# Minibinder variants against filamentous hemagglutinin

The target was bacterial filamentous hemagglutinin.

Target sequence: MIAGSAALEGGSNVLENANFAQKTFSNTFSPEGIKKYSELAGQPIKTIDDLAAALKSGKVSPSNLPVEYIVRDGNTLILNTRTSQALIQAGIPRSQWSTINQTGNEFFEDLLTGQLSRNGLTSAGTPTVRPSGVQNNAN

Starting binder sequence: SSEEVRRKARDMALSEEQMAQAAFFAVKKRAPPGMSKEEFRRRVREKIERDVGELVGPEGIERMMRVVEEAMR

The predicted pose of the binder on its target:
């Protein structure tokens, strides 16, 4: 936990200390996500568990799942929380994530504002996201 | 641009809820003082239809407008 170790972990990945713009997340992807990830994996991907398994088996590369973020008021905020959770569940450290900086992009800035507002968060977001761990969006 | 928004939504696998919130706040930040709820709702629907209507279809637009209605409270 010394500065040298932290610098090594954060040197190539801006998301090492990134916060989230939502307090919890569901296991099921949106219809748009299901379509995208299933096409990417060449097999049905419905949930974070499915995507994590595809990552573990090599059917999906982390480079195909960039984690997108905005820097707002000195805070780095992740936009696609469920993608980041699939990477975490697959055991891929943040230092190996691909990233895209969306700071200043009006569409993504508006998206972030909506997420923060819906979750009752300030621009600091939240340092941790509580996994539901249950089928709370099992349709 | 609408095509750019559709591409970004697909690339990030955005949910209808997230897109509805983005549209809501995009319209809200440009709304003149005193705009009626009816006119605000109309503008949000128009933005949703323009930006992601082809992506989500008529049923998706209606689901997103329900999110907008809740946000308007």
């Amino acid at each position: 936990m010394i500065a040298g170790s932290a610098a090594l972990e954060g040197g190539s990945n801006v998301l090492e200390n990134a916060n989230f713009a939502q307090k919890t997340f569901s296991n099921t992807f949106s219809p748009e996500g299901i379509k995208k990830y299933s096409e990417l994996a060449g097999q049905p991907i419905k949930t974070i568990d499915d995507l994590a398994a595809a990552l573990k088996s090599g059917k999906v590369s982390p480079s195909n799942l960039p984690v997108e973020y905005i820097v707002r008021d000195g805070n780095t905020l992740i936009l696609n929380t469920r993608t980041s959770q699939a990477l975490i569940q697959a055991g891929i450290p943040r230092s190996q994530w691909s990233t895209i900086n969306q700071t200043g992009n009006e569409f993504f800035e508006d998206l972030l504002t909506g997420q923060l507002s819906r979750n009752g968060l300030t621009s600091a977001g939240t340092p941790t996201v509580r996994p539901s761990g249950v089928q709370n969006n099992a349709n | 641009s609408s095509e750019e928004v559709r591409r970004k939504a697909r690339d990030m696998a955005l949910s209808e809820e997230q897109m509805a919130q983005a549209a809501f706040f995009a319209v809200k930040k440009r709304a003149p003082p005193g705009m009626s709820k009816e006119e605000f709702r109309r503008r949000v629907r128009e933005k949703i239809e323009r930006d992601v209507g082809e992506l989500v279809g008529p049923e998706g637009i209606e689901r997103m407008m329900r999110v907008v209605e809740e946000a308007m409270r």

All structures and binding outcomes described here were predicted by computation, and none was measured.

## Binder helices 1 to 3 and the first loop

Round 1 made the edit L55F in helix 3 of the starting design, which served as the first parent. That design had no reliable placement on the target, so the partners of L55 were unknown. The variant scored level with the parent and was not kept. Its placement was equally uncertain.

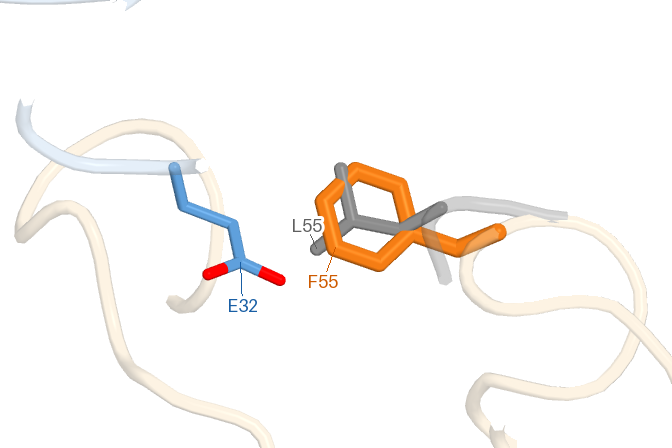
Binder edit L55F with target E32, showing the old side chain in gray, the new one in orange and the target residue in blue. Only one of the repeated predictions is pictured each time, with dashes for its possible hydrogen bonds; the description keeps to bonds found in a majority of the models.

Round 2 tried Q18E in binder helix 2, putting a negative charge in place of a glutamine with no assignable contacts. The edit was predicted to be harmless but brought no gain. The binding geometry remained unresolved, and the parent stayed.

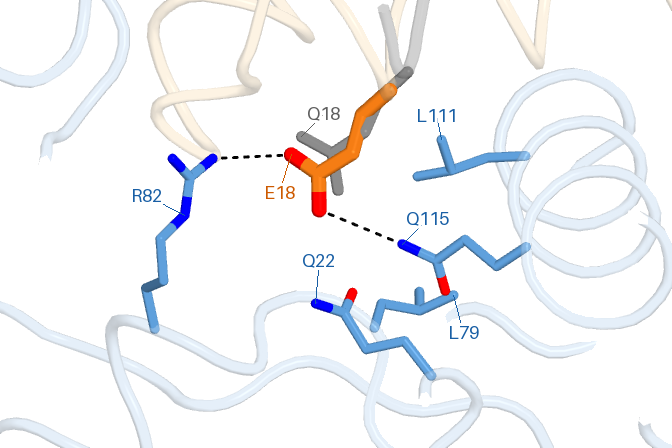
Binder edit Q18E with target Q22, L79, R82, L111 and Q115.

In round 3, A26P replaced a helix 2 alanine whose partners were also unknown. Predicted binding was essentially unchanged, and alanine was retained. Proline usually strains a helix, but any such cost may have been hard to see when neither design had a settled position.

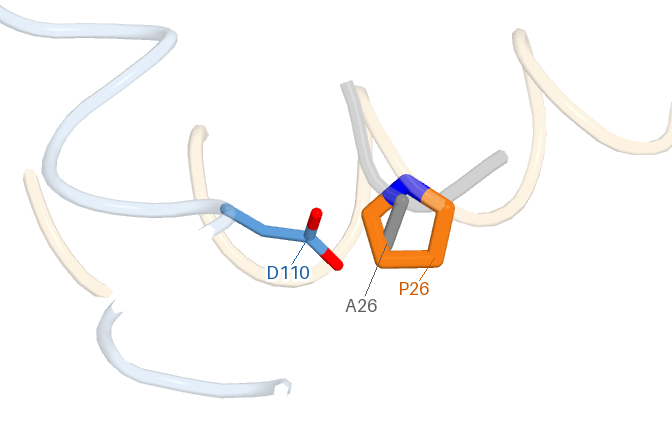
Binder edit A26P with target D110.

Round 4 shortened a helix 1 side chain with V5A, again without known contacts for the old residue. The variant scored about the same as the parent and was set aside. Its structure on the target was too uncertain to show what the valine contributed.

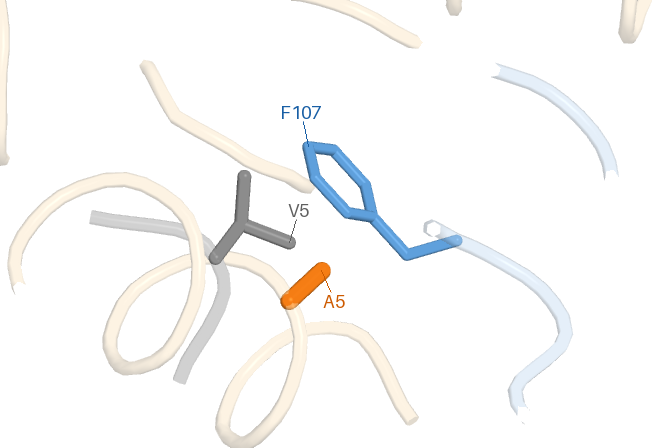
Binder edit V5A with target F107.

Round 5 returned to binder A26, still without defined partners, and lengthened it with A26M. This edit was predicted to weaken binding and was dropped. No dependable contacts emerged to explain the loss.

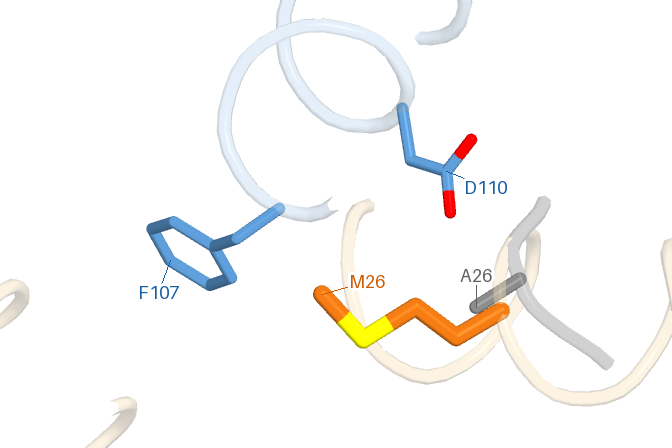
Binder edit A26M with target F107 and D110.

In round 6, A13I put a branched hydrophobic side chain in the loop between binder helices 1 and 2, where the alanine's contacts were undetermined. The variant scored below the parent and was discarded. It could not be placed reliably either, leaving the cause open.

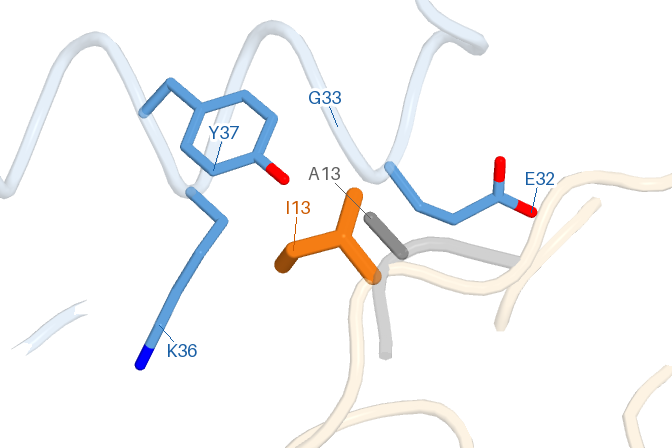
Binder edit A13I with target E32, G33, K36 and Y37.

## Binder helices 2 and 4

Round 7 made the edit A22T in helix 2, at another alanine with no established partners. It was predicted to strengthen binding, and the variant became the parent. The binder now took a defined position, with T22 resting against F107, D110 and L111 on a target helix. Threonine adds a methyl group and a hydroxyl in a compact shape, which probably suited a patch where hydrophobic side chains adjoin an acidic one.

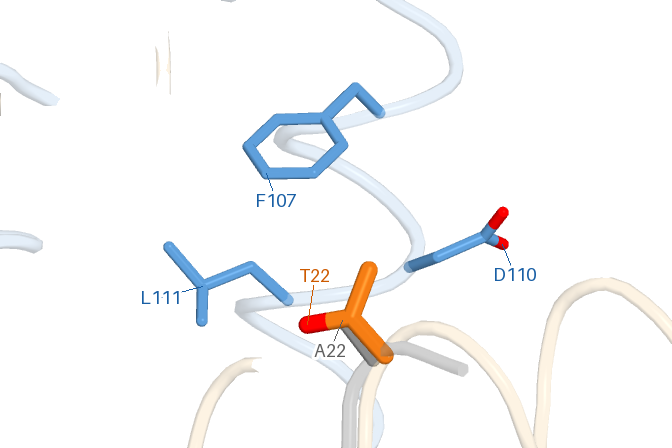
Binder edit A22T with target F107, D110 and L111.

Round 8 applied Q18M one helical turn away, where the parent's glutamine lay against target L111. The edit was predicted to be harmful and was not carried forward. Methionine still reached L111, but binder L14 lost its own contact with that residue. The more hydrophobic side chain may have disturbed its neighbor's fit without adding a partner.

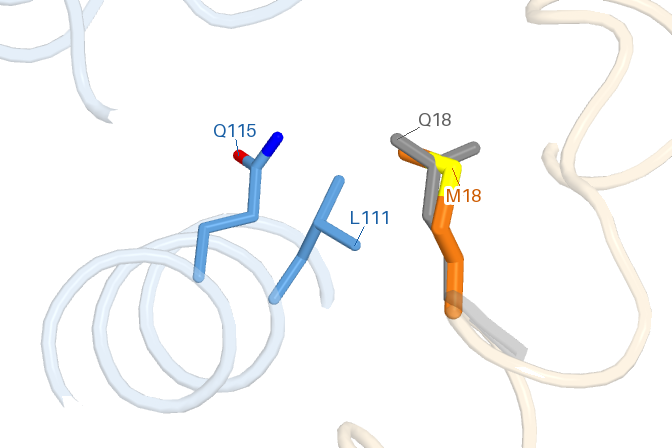
Binder edit Q18M with target L111 and Q115.

Round 9 reversed a charge in binder helix 4 with R63E, at an arginine that had no consistent contact with the target. The variant scored below the parent, so arginine stayed. The binder also lost its defined placement. No direct contact explained this, although an effect on the binder's fold or overall charge was possible.

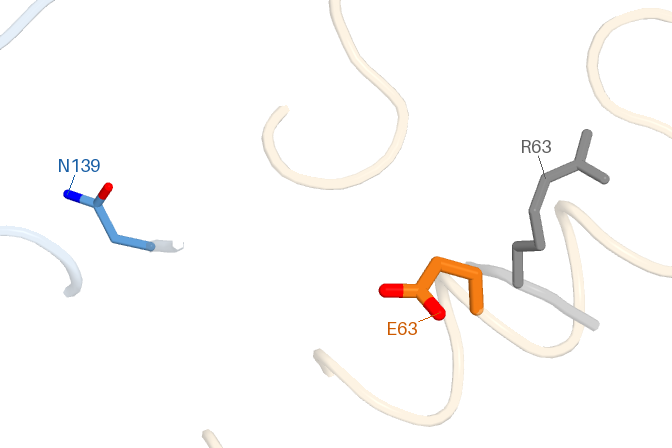
Binder edit R63E with target N139.

In round 10, A26R replaced a helix 2 alanine that only grazed target D110. The variant scored about even with the parent and was not adopted. The arginine lay against target F107 and D110 and formed a salt bridge with the latter. Meanwhile, binder F25 shifted its contacts from target G114 and S117 to D110, and binder K29 lost its packing against target E106. The gains and losses appeared to cancel.

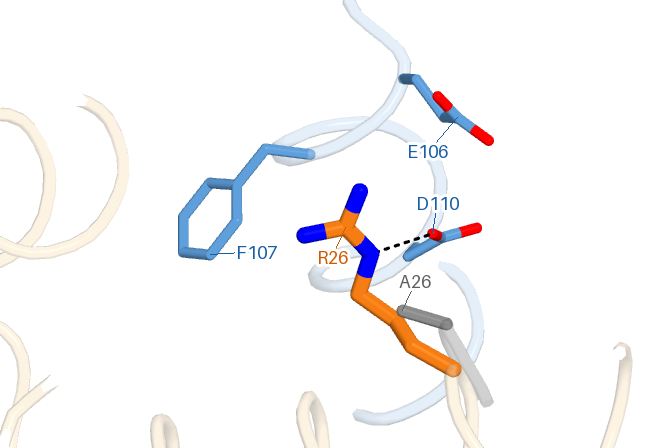
Binder edit A26R with target E106, F107 and D110.

## Helix 2 and its preceding loop against the target helix

Round 11 made the edit Q21L in binder helix 2, where the glutamine leaned on target R118. The variant scored far above the parent and replaced it, carrying both A22T and Q21L forward. Leucine kept the R118 contact and also reached target G114. Glycine has no side chain and leaves a shallow hollow on a helix, so leucine probably covered that surface while lying along the nonpolar stem of the arginine.

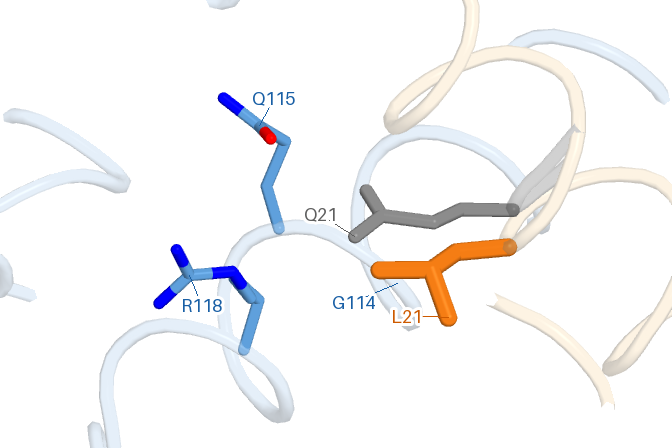
Binder edit Q21L with target G114, Q115 and R118.

Round 12 tried L14I in the binder loop, where leucine touched target F107 and L111. The edit was predicted to weaken binding greatly and was rejected. Isoleucine kept the same partners, and binder A13 gained a contact with target E32. However, binder M12 lost target L79, and binder K29 no longer rested on target D110. Isoleucine branches closer to the backbone than leucine, which may have reshaped the loop and shifted other parts of the interface.

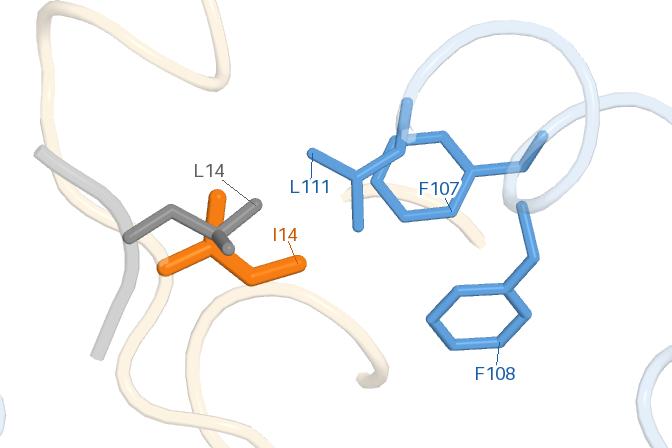
Binder edit L14I with target F107, F108 and L111.

In round 13, T22A restored the starting alanine where the binder's threonine met target F107, D110 and L111. This variant scored far below the parent, and threonine was retained. Alanine still touched D110 and L111 but no longer reached F107. Together with round 7, this suggested that filling the space beside the aromatic ring was an important part of the threonine's role.

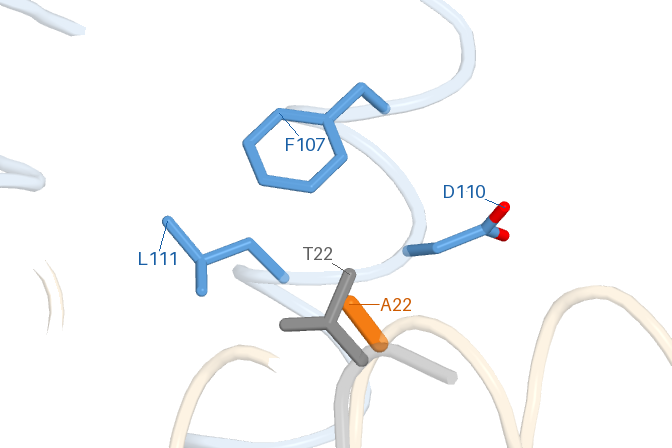
Binder edit T22A with target F107, D110 and L111.

Round 14 introduced an aromatic ring with A26Y, at the alanine in marginal contact with target D110. The edit was predicted to be very harmful, and the parent stood. Tyrosine only brushed target E106 and D110. Binder R30 gained a salt bridge to D110, but binder K29 lost its packing against both acidic residues and its salt bridge to E106. The ring seemed to disrupt its neighbors while offering little in return, whereas arginine at this position had offset its disruption with close contacts of its own.

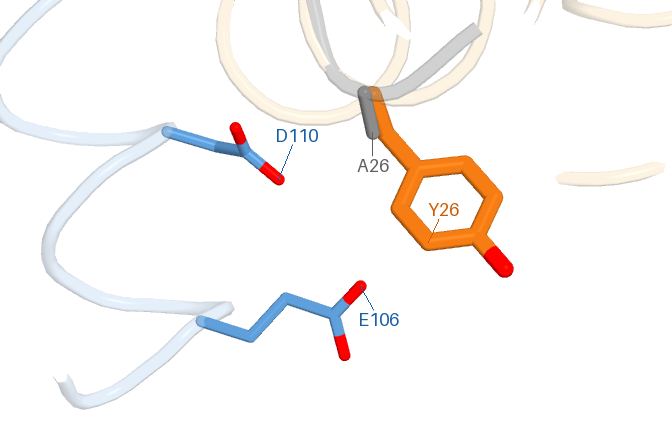
Binder edit A26Y with target E106 and D110.

Round 15 tested Q18R, at a binder glutamine that now contacted both L111 and Q115 of the target. Predicted binding weakened sharply, and the edit was dropped. The variant had no trustworthy placement, so the arginine's contacts could not be read. Since methionine had also scored lower, while the similarly shaped glutamate had made no difference, the site may have favored glutamine's size and polar tip. The glutamate comparison was weak evidence, because its parent had no defined position.

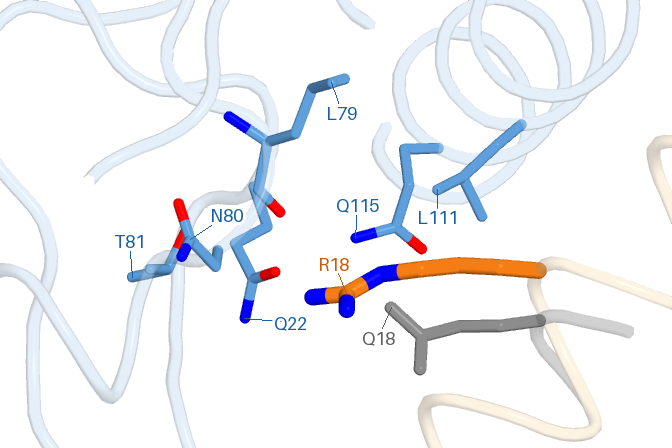
Binder edit Q18R, laid onto the parent's pose, with target Q22, L79, N80, T81, L111 and Q115.

## Binder helix 3

Round 16 made the edit V52Y in helix 3, where valine had no persistent contact with the target. The edit was predicted to be helpful, and the variant became the parent. Tyrosine made only glancing contact with target F107. It may have helped enclose that ring or supported the binder's own helices, but so light a touch did not fully explain the gain.

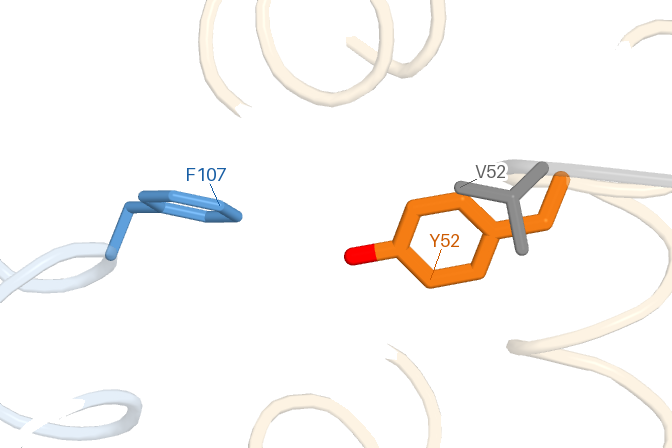
Binder edit V52Y with target F107.

## The whole interface

The best design combined Q21L, A22T and V52Y. It scored far above the starting design, and its interface was predicted with confidence.

Best binder sequence: SSEEVRRKARDMALSEEQMALTAFFAVKKRAPPGMSKEEFRRRVREKIERDYGELVGPEGIERMMRVVEEAMR

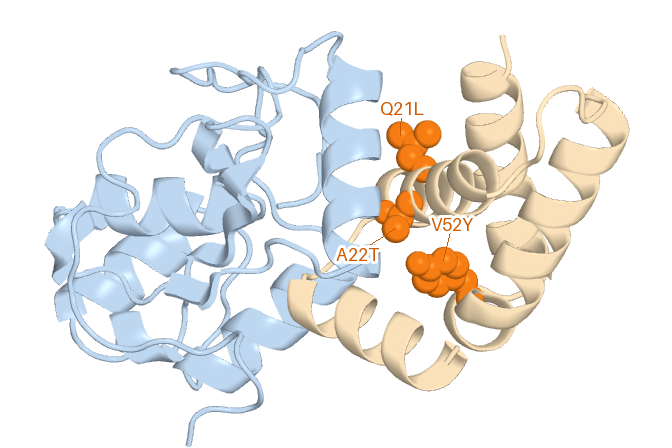
The whole final complex, with the target in pale blue, the binder in pale orange and the side chains changed by Q21L, A22T and V52Y as orange spheres.

The predictions favored a binder that covered the target's hydrophobic patch of F107, F108 and L111. Binder V5, K8, L14 and T22 surrounded F107, with Y52 at the margin, while binder M12 reached F108 and target E68, L79 and N80. Shape mattered here: position 14 favored leucine over isoleucine, position 22 threonine over alanine, and position 52 tyrosine over valine.

Farther along the target helix, the predictions favored glutamine at binder position 18 against L111 and Q115, and a nonpolar leucine at position 21 over G114 and R118. Binder F25 covered target T113, G114 and S117. Modelled salt bridges joined binder E17 and E70 to target R118, binder K29 to target D110, and binder R30 to target E106. Backbone hydrogen bonds linked binder D11, M12 and A13 to target K36, N139 and S30, respectively. F25 and the salt-bridging residues were never edited, so their value was inferred from the structure alone.

The predictions argued against isoleucine at binder loop positions 13 and 14, methionine or arginine at 18, and glutamate at 63. They also favored leaving position 26 as alanine, since methionine and tyrosine scored lower and even a new salt bridge from arginine brought no net gain.